Client: My target is a Rieske (2Fe-2S) protein from Planctomycetota: MAAVNLIEATAVPTGQAAEVVANGRIFAVFNVDGQFRVIDGICPHAGGPLGKGMLRGNIVTCPWHGWQFNVESGHHCLNQRLCQKTYDSRVENNQVVIDLE

The starting binder is this nanobody: QVQLVESGGGVVQPGRSLRLSCAASGSTSGIYIMGWYRQAPGKQRELVASILVENGEANYADSVKGRFTISRDNSKNTMYLQMNSLKPEDTAVYYCYALVLDEDNPEYLLFNQYWGQGTQVTVSS

Computed backbone of the complex, before any changes:
Amino acid sequence: MAAVNLIEATAVPTGQAAEVVANGRIFAVFNVDGQFRVIDGICPHAGGPLGKGMLRGNIVTCPWHGWQFNVESGHHCLNQRLCQKTYDSRVENNQVVIDLE
Amino acid sequence: QVQLVESGGGVVQPGRSLRLSCAASGSTSGIYIMGWYRQAPGKQRELVASILVENGEANYADSVKGRFTISRDNSKNTMYLQMNSLKPEDTAVYYCYALVLDEDNPEYLLFNQYWGQGTQVTVSS
Repeated sequence: MAAVNLIEATAVPTGQAAEVVANGRIFAVFNVDGQFRVIDGICPHAGGPLGKGMLRGNIVTCPWHGWQFNVESGHHCLNQRLCQKTYDSRVENNQVVIDLE
Repeated sequence: QVQLVESGGGVVQPGRSLRLSCAASGSTSGIYIMGWYRQAPGKQRELVASILVENGEANYADSVKGRFTISRDNSKNTMYLQMNSLKPEDTAVYYCYALVLDEDNPEYLLFNQYWGQGTQVTVSS
């Protein structure tokens, strides 16, 4: 496990999403009422960028085809078998941080 | 594990064409989506195009629609990006990626990201 800084916490205001490149991978970072949620950022429908999606509460809508995921659980809203990997995050020194294997 | 190798980058004049290739090897049976991101100097990596392996559906970023075409040859596990009418703004490192079904979690449809090392495209007069 290695700690990875994703993005400055202040760069993602409450209710907003960001697409992040870290360790050669695409993540999506969401600020839900001060809680940072992190999931894999490539939508499995057609490869759209979840980090550029519209966030309402815990639900992100992919900007390409409108698939919706719960950003806390990672699950697709209509098909619970379909999910994005989630990453426990923390804020350290104004950075949203996750641990990667 | 999947390995991705890009090729076909180079230096071209505006208005010309290039064709990028991305060859996939290793455990390729689970590849669900392939596509391209690009990163220009001083900018964030951005999505360019994607293609679904199952049915060949292609999707494009607005900045490249009508100029770029993504395609795939199943027999060679190779994806292509045909780039026509190239502009200086297309100058970037182009990265191939794949979403691959995670076989360790069979009760879920969960995917891992794999990335190539990138190929440089430079469009200058």

How does it sit?

Consultant: Every structure and binding verdict here comes from computation, not experiment. Numbering is sequential along each chain, with no antibody scheme.

In the binder's CDR3, L109 pairs backbone to backbone with target R81 and C83, while Y97, L99, F111 and Q113 cover target I26, I42 and P44. Binder I33, S50 and L52 gather around target A46. The framework helps too, with Y37 and W115 against target I26, and L47 against target W64.

Client: What happens with F to D at position 111 and Q to W at position 113 of the binder?

Consultant: This mutant is far less likely to bind, by the model, so the start remains the running best. There, F111 rests on target P44 and Q113 hydrogen-bonds to the backbone of target I26. The mutant has no reliable placement. Charge or bulk on this nonpolar patch could be responsible.

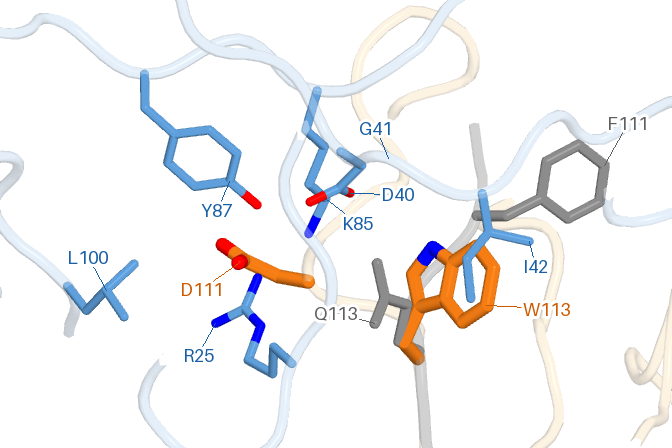
Replacements at 111 and 113, overlaid on the earlier pose near target R25, I42 and K85, with old side chains gray, new ones orange and target residues blue. Dashes in these pictures mark polar contacts in a single prediction; only those that persist from model to model count as bonds in the text.

Client: And I to G at position 33, with S to I at position 50?

Consultant: The score is about level, and neither is kept. Glycine gives up packing against target P44 and A46, while I50 trades a hydrogen bond to target A46 for contact with target W64. The binder shifts and its Y32 bonds to the backbone of target P44 and H45, perhaps compensating.

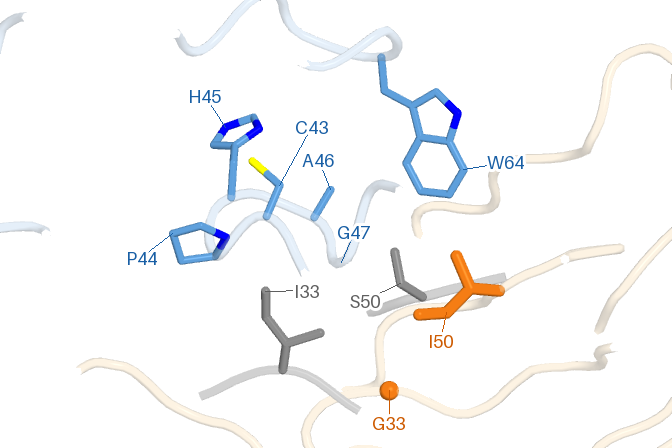
Replacements at 33 and 50, with target P44, A46 and W64.

Client: What about S to Y at position 50 and D to R at position 102?

Consultant: Predicted binding is far worse. S50 bonds to the backbone of target A46 and D102 has no stable contact, whereas the mutant cannot be placed with confidence. Tyrosine may crowd the serine's site, but the two effects aren't separated.

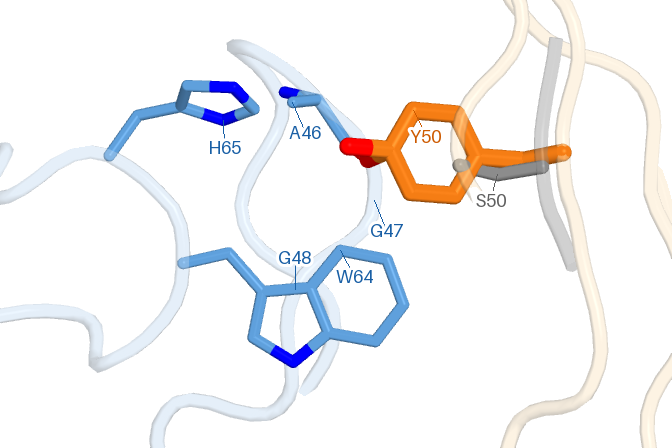
S to Y at position 50, near target A46, W64 and H65.

Client: How do A to T at position 58 and N to D at position 112 fare?

Consultant: They are far superior by the score, and this mutant becomes the running best. Neither position touches the target consistently, before or after, so contacts don't explain the gain. D112 might be attracted to nearby target K85, but that is conjecture, and the credit belongs to the pair.

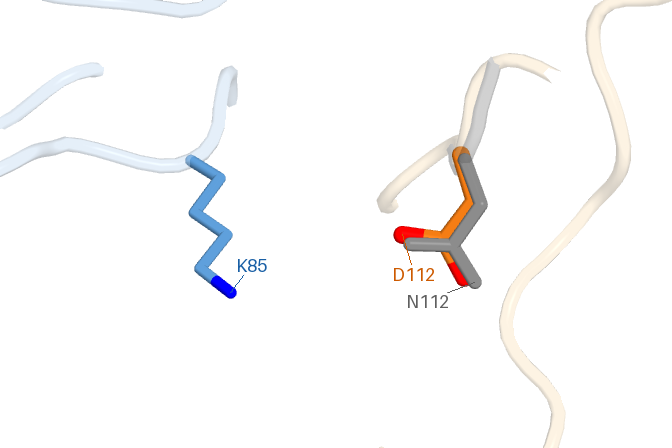
N to D at position 112, with target K85.

Client: On that background, Y to R at position 97 and L to F at position 110?

Consultant: The mutant is far inferior by the score and is dropped. Position 97 still meets target I42, and 110 still meets target C83, Q84 and K85. With the partners unchanged, I can only infer that a charge suits the nonpolar isoleucine poorly, or that the rigid ring fits awkwardly at 110.

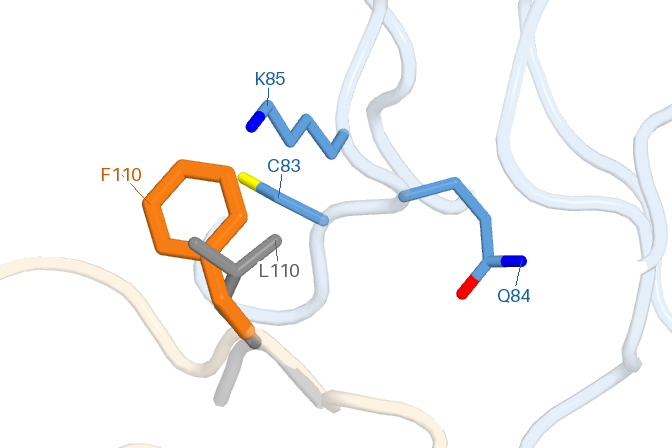
L to F at position 110, beside target C83, Q84 and K85.

Client: What does P to E at position 106 do?

Consultant: It is predicted to bind better and joins the running best. Both residues only graze target R81. Glutamate may offer that arginine some long-range attraction, or losing proline may relax the loop; no new contact settles it.

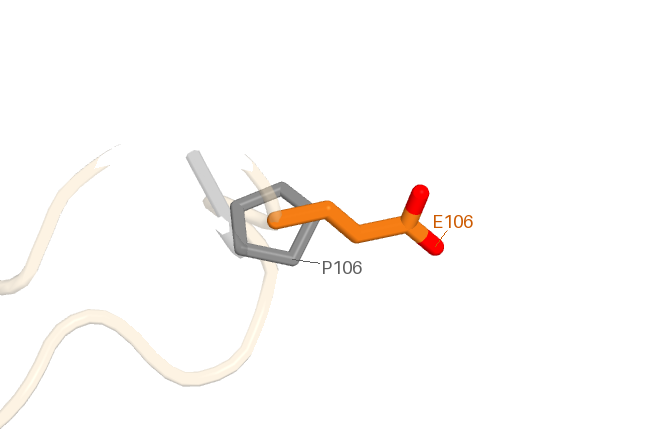
P to E at position 106, with no target residue near enough to draw.

Client: And I to L at position 31, plus L to V at position 109?

Consultant: By the model, that is less likely to bind, so both are left behind. Position 31 has no lasting contact either way. V109 keeps the backbone bonds and contact with target L82, but stops packing against target R81. The shorter side chain may cover this surface less well, though it isn't tested alone.

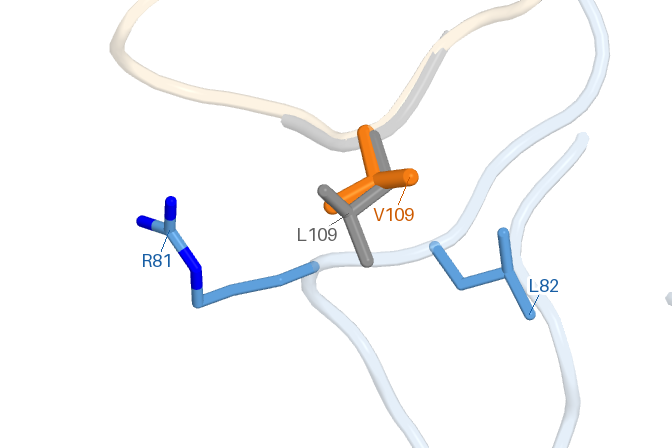
L to V at position 109, beside target R81 and L82.

Client: What of Y to K at position 32 and L to M at position 52?

Consultant: This pair is superior by the score, and both carry forward. Position 32 lacks a steady partner in either form. L52 touches target A46, while M52 also reaches target H45. The longer, flexible side chain plausibly fits more closely, although the lysine may contribute.

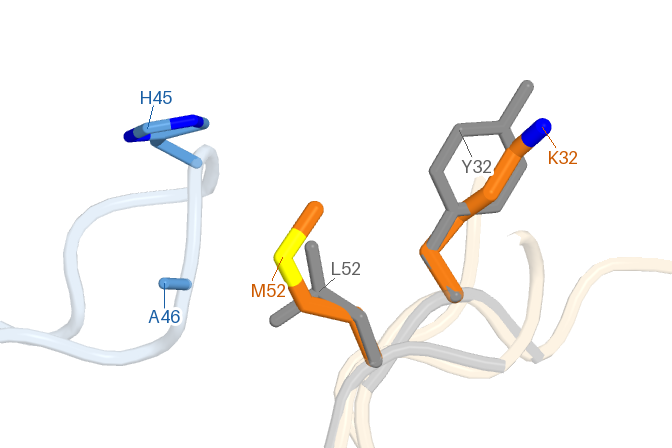
Replacements at 32 and 52, with target H45 and A46.

Client: How about N to I at position 59?

Consultant: It is predicted to bind worse, so asparagine stays. Both residues lie against target W64. Elsewhere, binder D112 gains a salt bridge to target R25, but binder I33 loses target G47, and binder Q44 loses target E19 and V21. Those scattered losses may outweigh the gain.

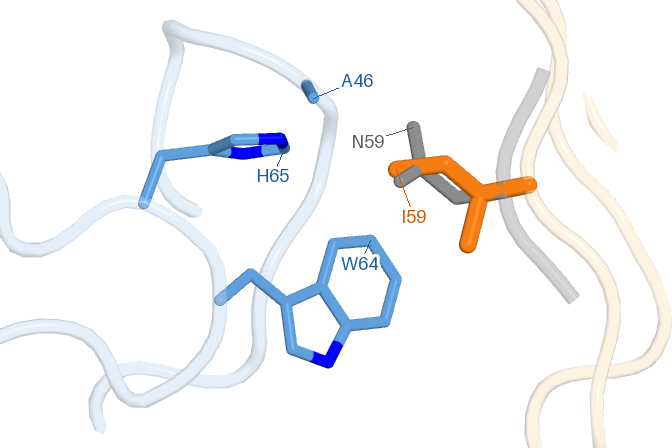
N to I at position 59, near target A46, W64 and H65.

Client: And L to F at position 109?

Consultant: The score hardly moves, and leucine is retained. Phenylalanine preserves the backbone bonds to target R81 and C83 and the contact with target L82, adding some packing on R81. There seems to be room for a ring, but no reward.

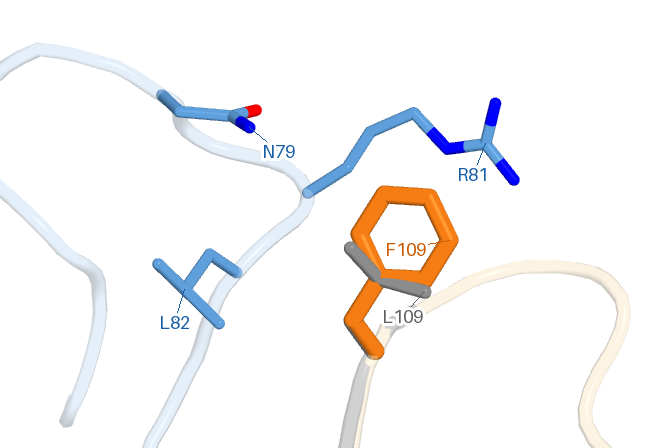
L to F at position 109, with target N79, R81 and L82.

Client: Suppose S to F at position 50 accompanies L to F at position 109?

Consultant: That mutant is far inferior by the score. F109 behaves as it does alone, which points to position 50. There, the hydrogen bond to target A46 gives way to packing on target W64, and binder I33 loses target P44 and G47. The earlier I50 mutant loses that bond without a net penalty, so I suspect aromatic bulk.

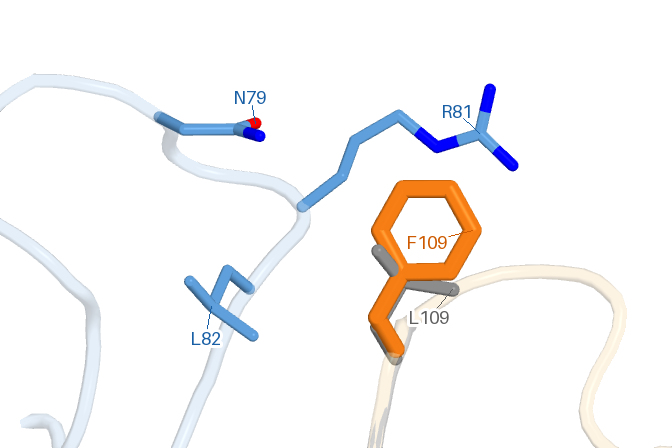
L to F at position 109 in this double mutant, near target N79, R81 and L82.

Client: What about I to V at position 33 with L to F at position 99?

Consultant: Binding is predicted to be far worse, and the running best stands. V33 keeps target A46 and G47 but loses P44. F99 adds target C43 to leucine's partners, I42 and P44. Extra contact need not mean better fit, though this pair alone can't assign the blame.

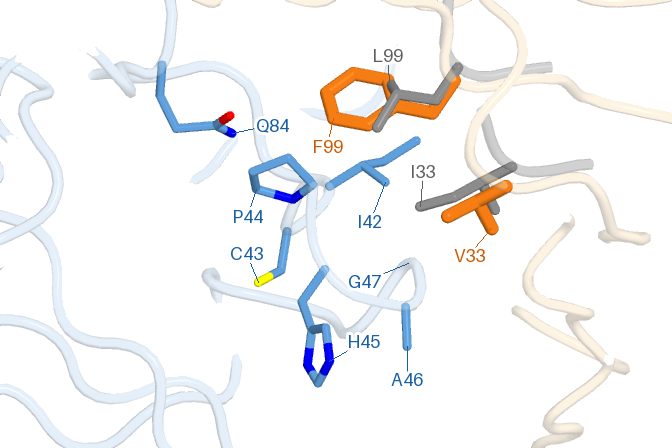
Replacements at 33 and 99, around target I42, C43, P44 and A46.

Client: And I to V at position 33 by itself?

Consultant: It is roughly equal by the score and isn't adopted. Valine holds target A46 while letting go of P44 and G47, and small contacts appear elsewhere, including binder S50 on target W64. This tolerance implicates F99 in the previous loss, perhaps through crowding.

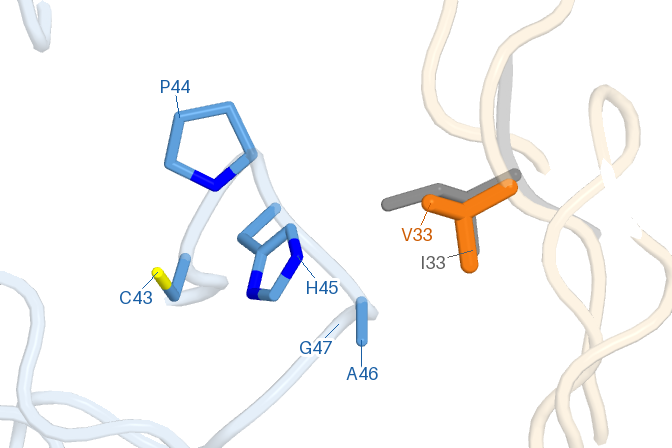
I to V at position 33, with target P44, A46 and G47.

Client: Then I to V at position 33 with N to Y at position 55?

Consultant: Predicted binding is again about unchanged, so neither is kept. V33 retains only target A46, and position 55 makes no regular contact as either residue. The added ring apparently finds nothing to lean on.

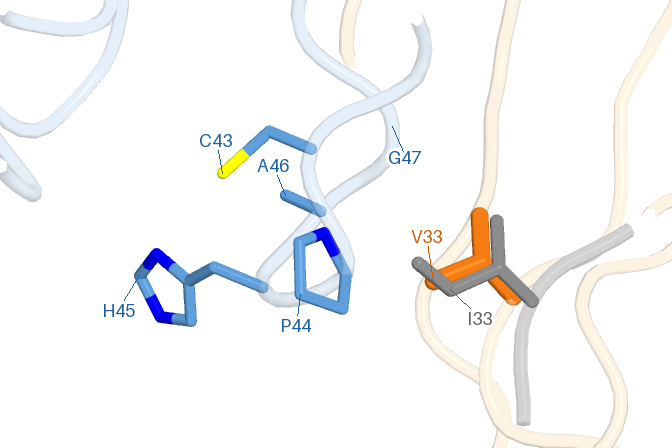
I to V at position 33 in the paired mutant, near target P44, A46 and G47.

Client: How do E to Q at position 107 and L to M at position 109 compare?

Consultant: By the model, this mutant is about as likely to bind as the running best, which stays. Position 107 keeps its backbone bond to target R81. Methionine, another long nonpolar residue, reproduces leucine's backbone pairing and its contact with target L82.

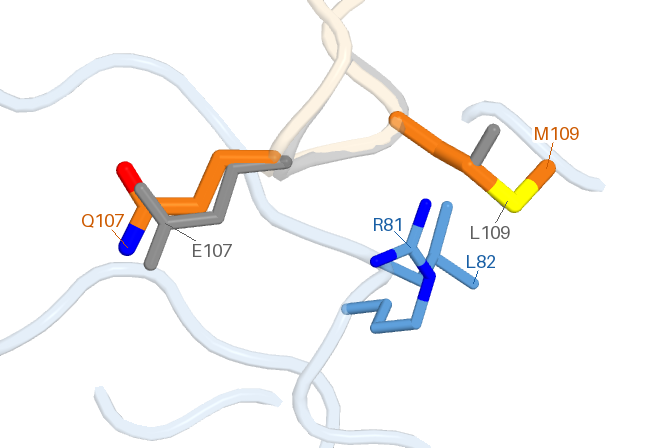
Replacements at 107 and 109, beside target R81 and L82.

Client: And just E to Q at position 107?

Consultant: The score shows no real difference, and glutamate remains. The bond to target R81 uses the binder's backbone in both cases, which may be why removing the side-chain charge matters so little.

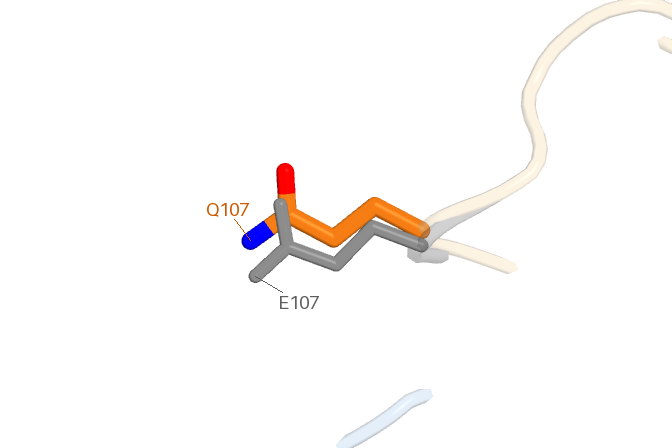
E to Q at position 107, with no target residue within drawing range.

Client: What comes of S to F at position 50 and L to A at position 109?

Consultant: The model makes it far less likely to bind, and it is set aside. A109 keeps the backbone pairing and still touches target L82. F50 exchanges the bond to target A46 for packing on target G47 and W64, while binder Q44 loses target E19 and V21. That fits a ring at 50 being disruptive, though alanine may share the cost.

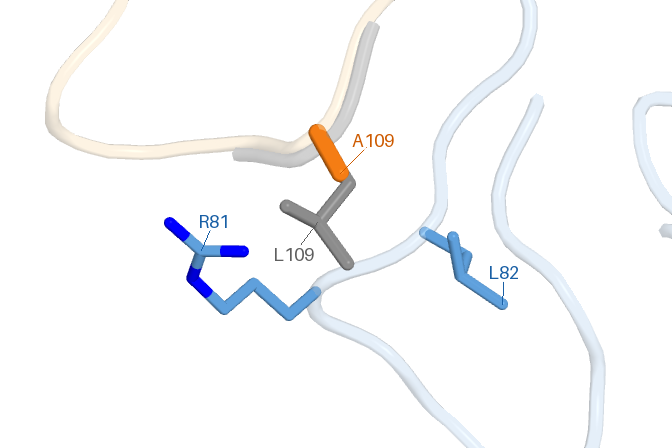
L to A at position 109, with target R81 and L82.

Client: And L to F at position 99 with F to I at position 111?

Consultant: Together they are far inferior by the score. The binder shifts: position 99 swaps target P44 for I26, and 111 swaps target L82 for I42. Binder I33 also loses target P44 and G47. Both replacements are nonpolar, so shape seems to matter here, with F99 again a suspect.

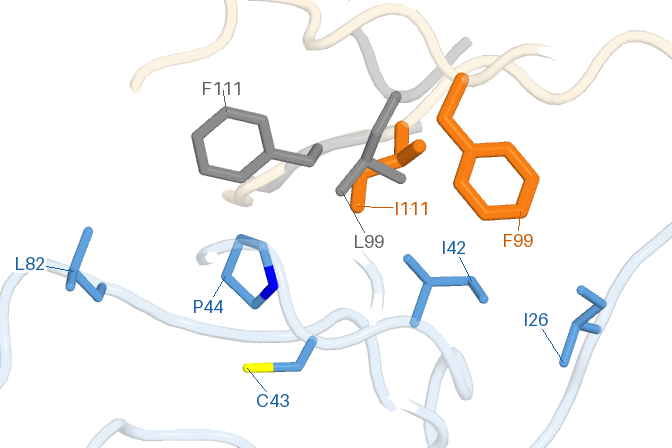
Replacements at 99 and 111, among target I26, I42, P44 and L82.

Client: What about L to R at position 110?

Consultant: It is predicted to bind about equally well and isn't carried forward. Leucine rests on target C83; arginine instead bonds to the backbone of target C83 and Q84 and lies against K85. Binder Y108 stops packing on target R81. That loss, or repulsion from the lysine, may cancel the new bonds.

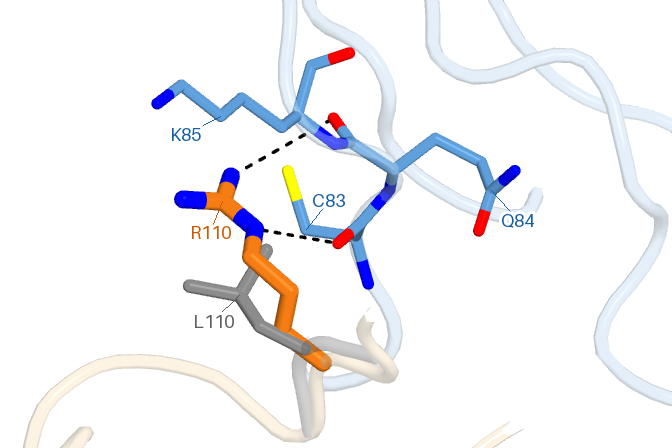
L to R at position 110, beside target C83, Q84 and K85.

Client: Which design is best overall?

Consultant: It combines Y to K at position 32, L to M at position 52, A to T at position 58, P to E at position 106 and N to D at position 112. It has a confidently modelled interface and is predicted to bind far better than the start: QVQLVESGGGVVQPGRSLRLSCAASGSTSGIKIMGWYRQAPGKQRELVASIMVENGETNYADSVKGRFTISRDNSKNTMYLQMNSLKPEDTAVYYCYALVLDEDNEEYLLFDQYWGQGTQVTVSS

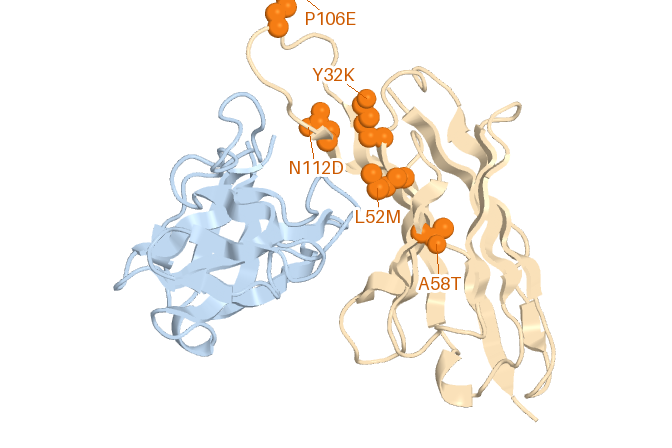
The final complex, with the target pale blue, the binder pale orange and side chains that differ from the start as orange spheres.

Client: So what does this target want from a binder?

Consultant: The predictions favor a CDR3 backbone paired with target R81 and C83, with leucine, methionine or phenylalanine at binder position 109. They favor keeping binder Y37, Y97, L99, F111 and W115 over the nonpolar target residues I26, I42 and P44, with binder Q113 bonding to the target backbone. Around target A46, they favor a small serine at 50, isoleucine or valine at 33, and methionine at 52, whose gain comes together with K32.

At the binder's rim, they favor acidic E106, and D112 paired with T58, despite little direct contact. Position 107 tolerates glutamine, and 110 arginine. The predictions argue most clearly against aromatic rings at 50 and 99, and also against isoleucine at 59. Charges at 97 or 111 and short side chains at 109 look risky, though that evidence comes only from paired replacements.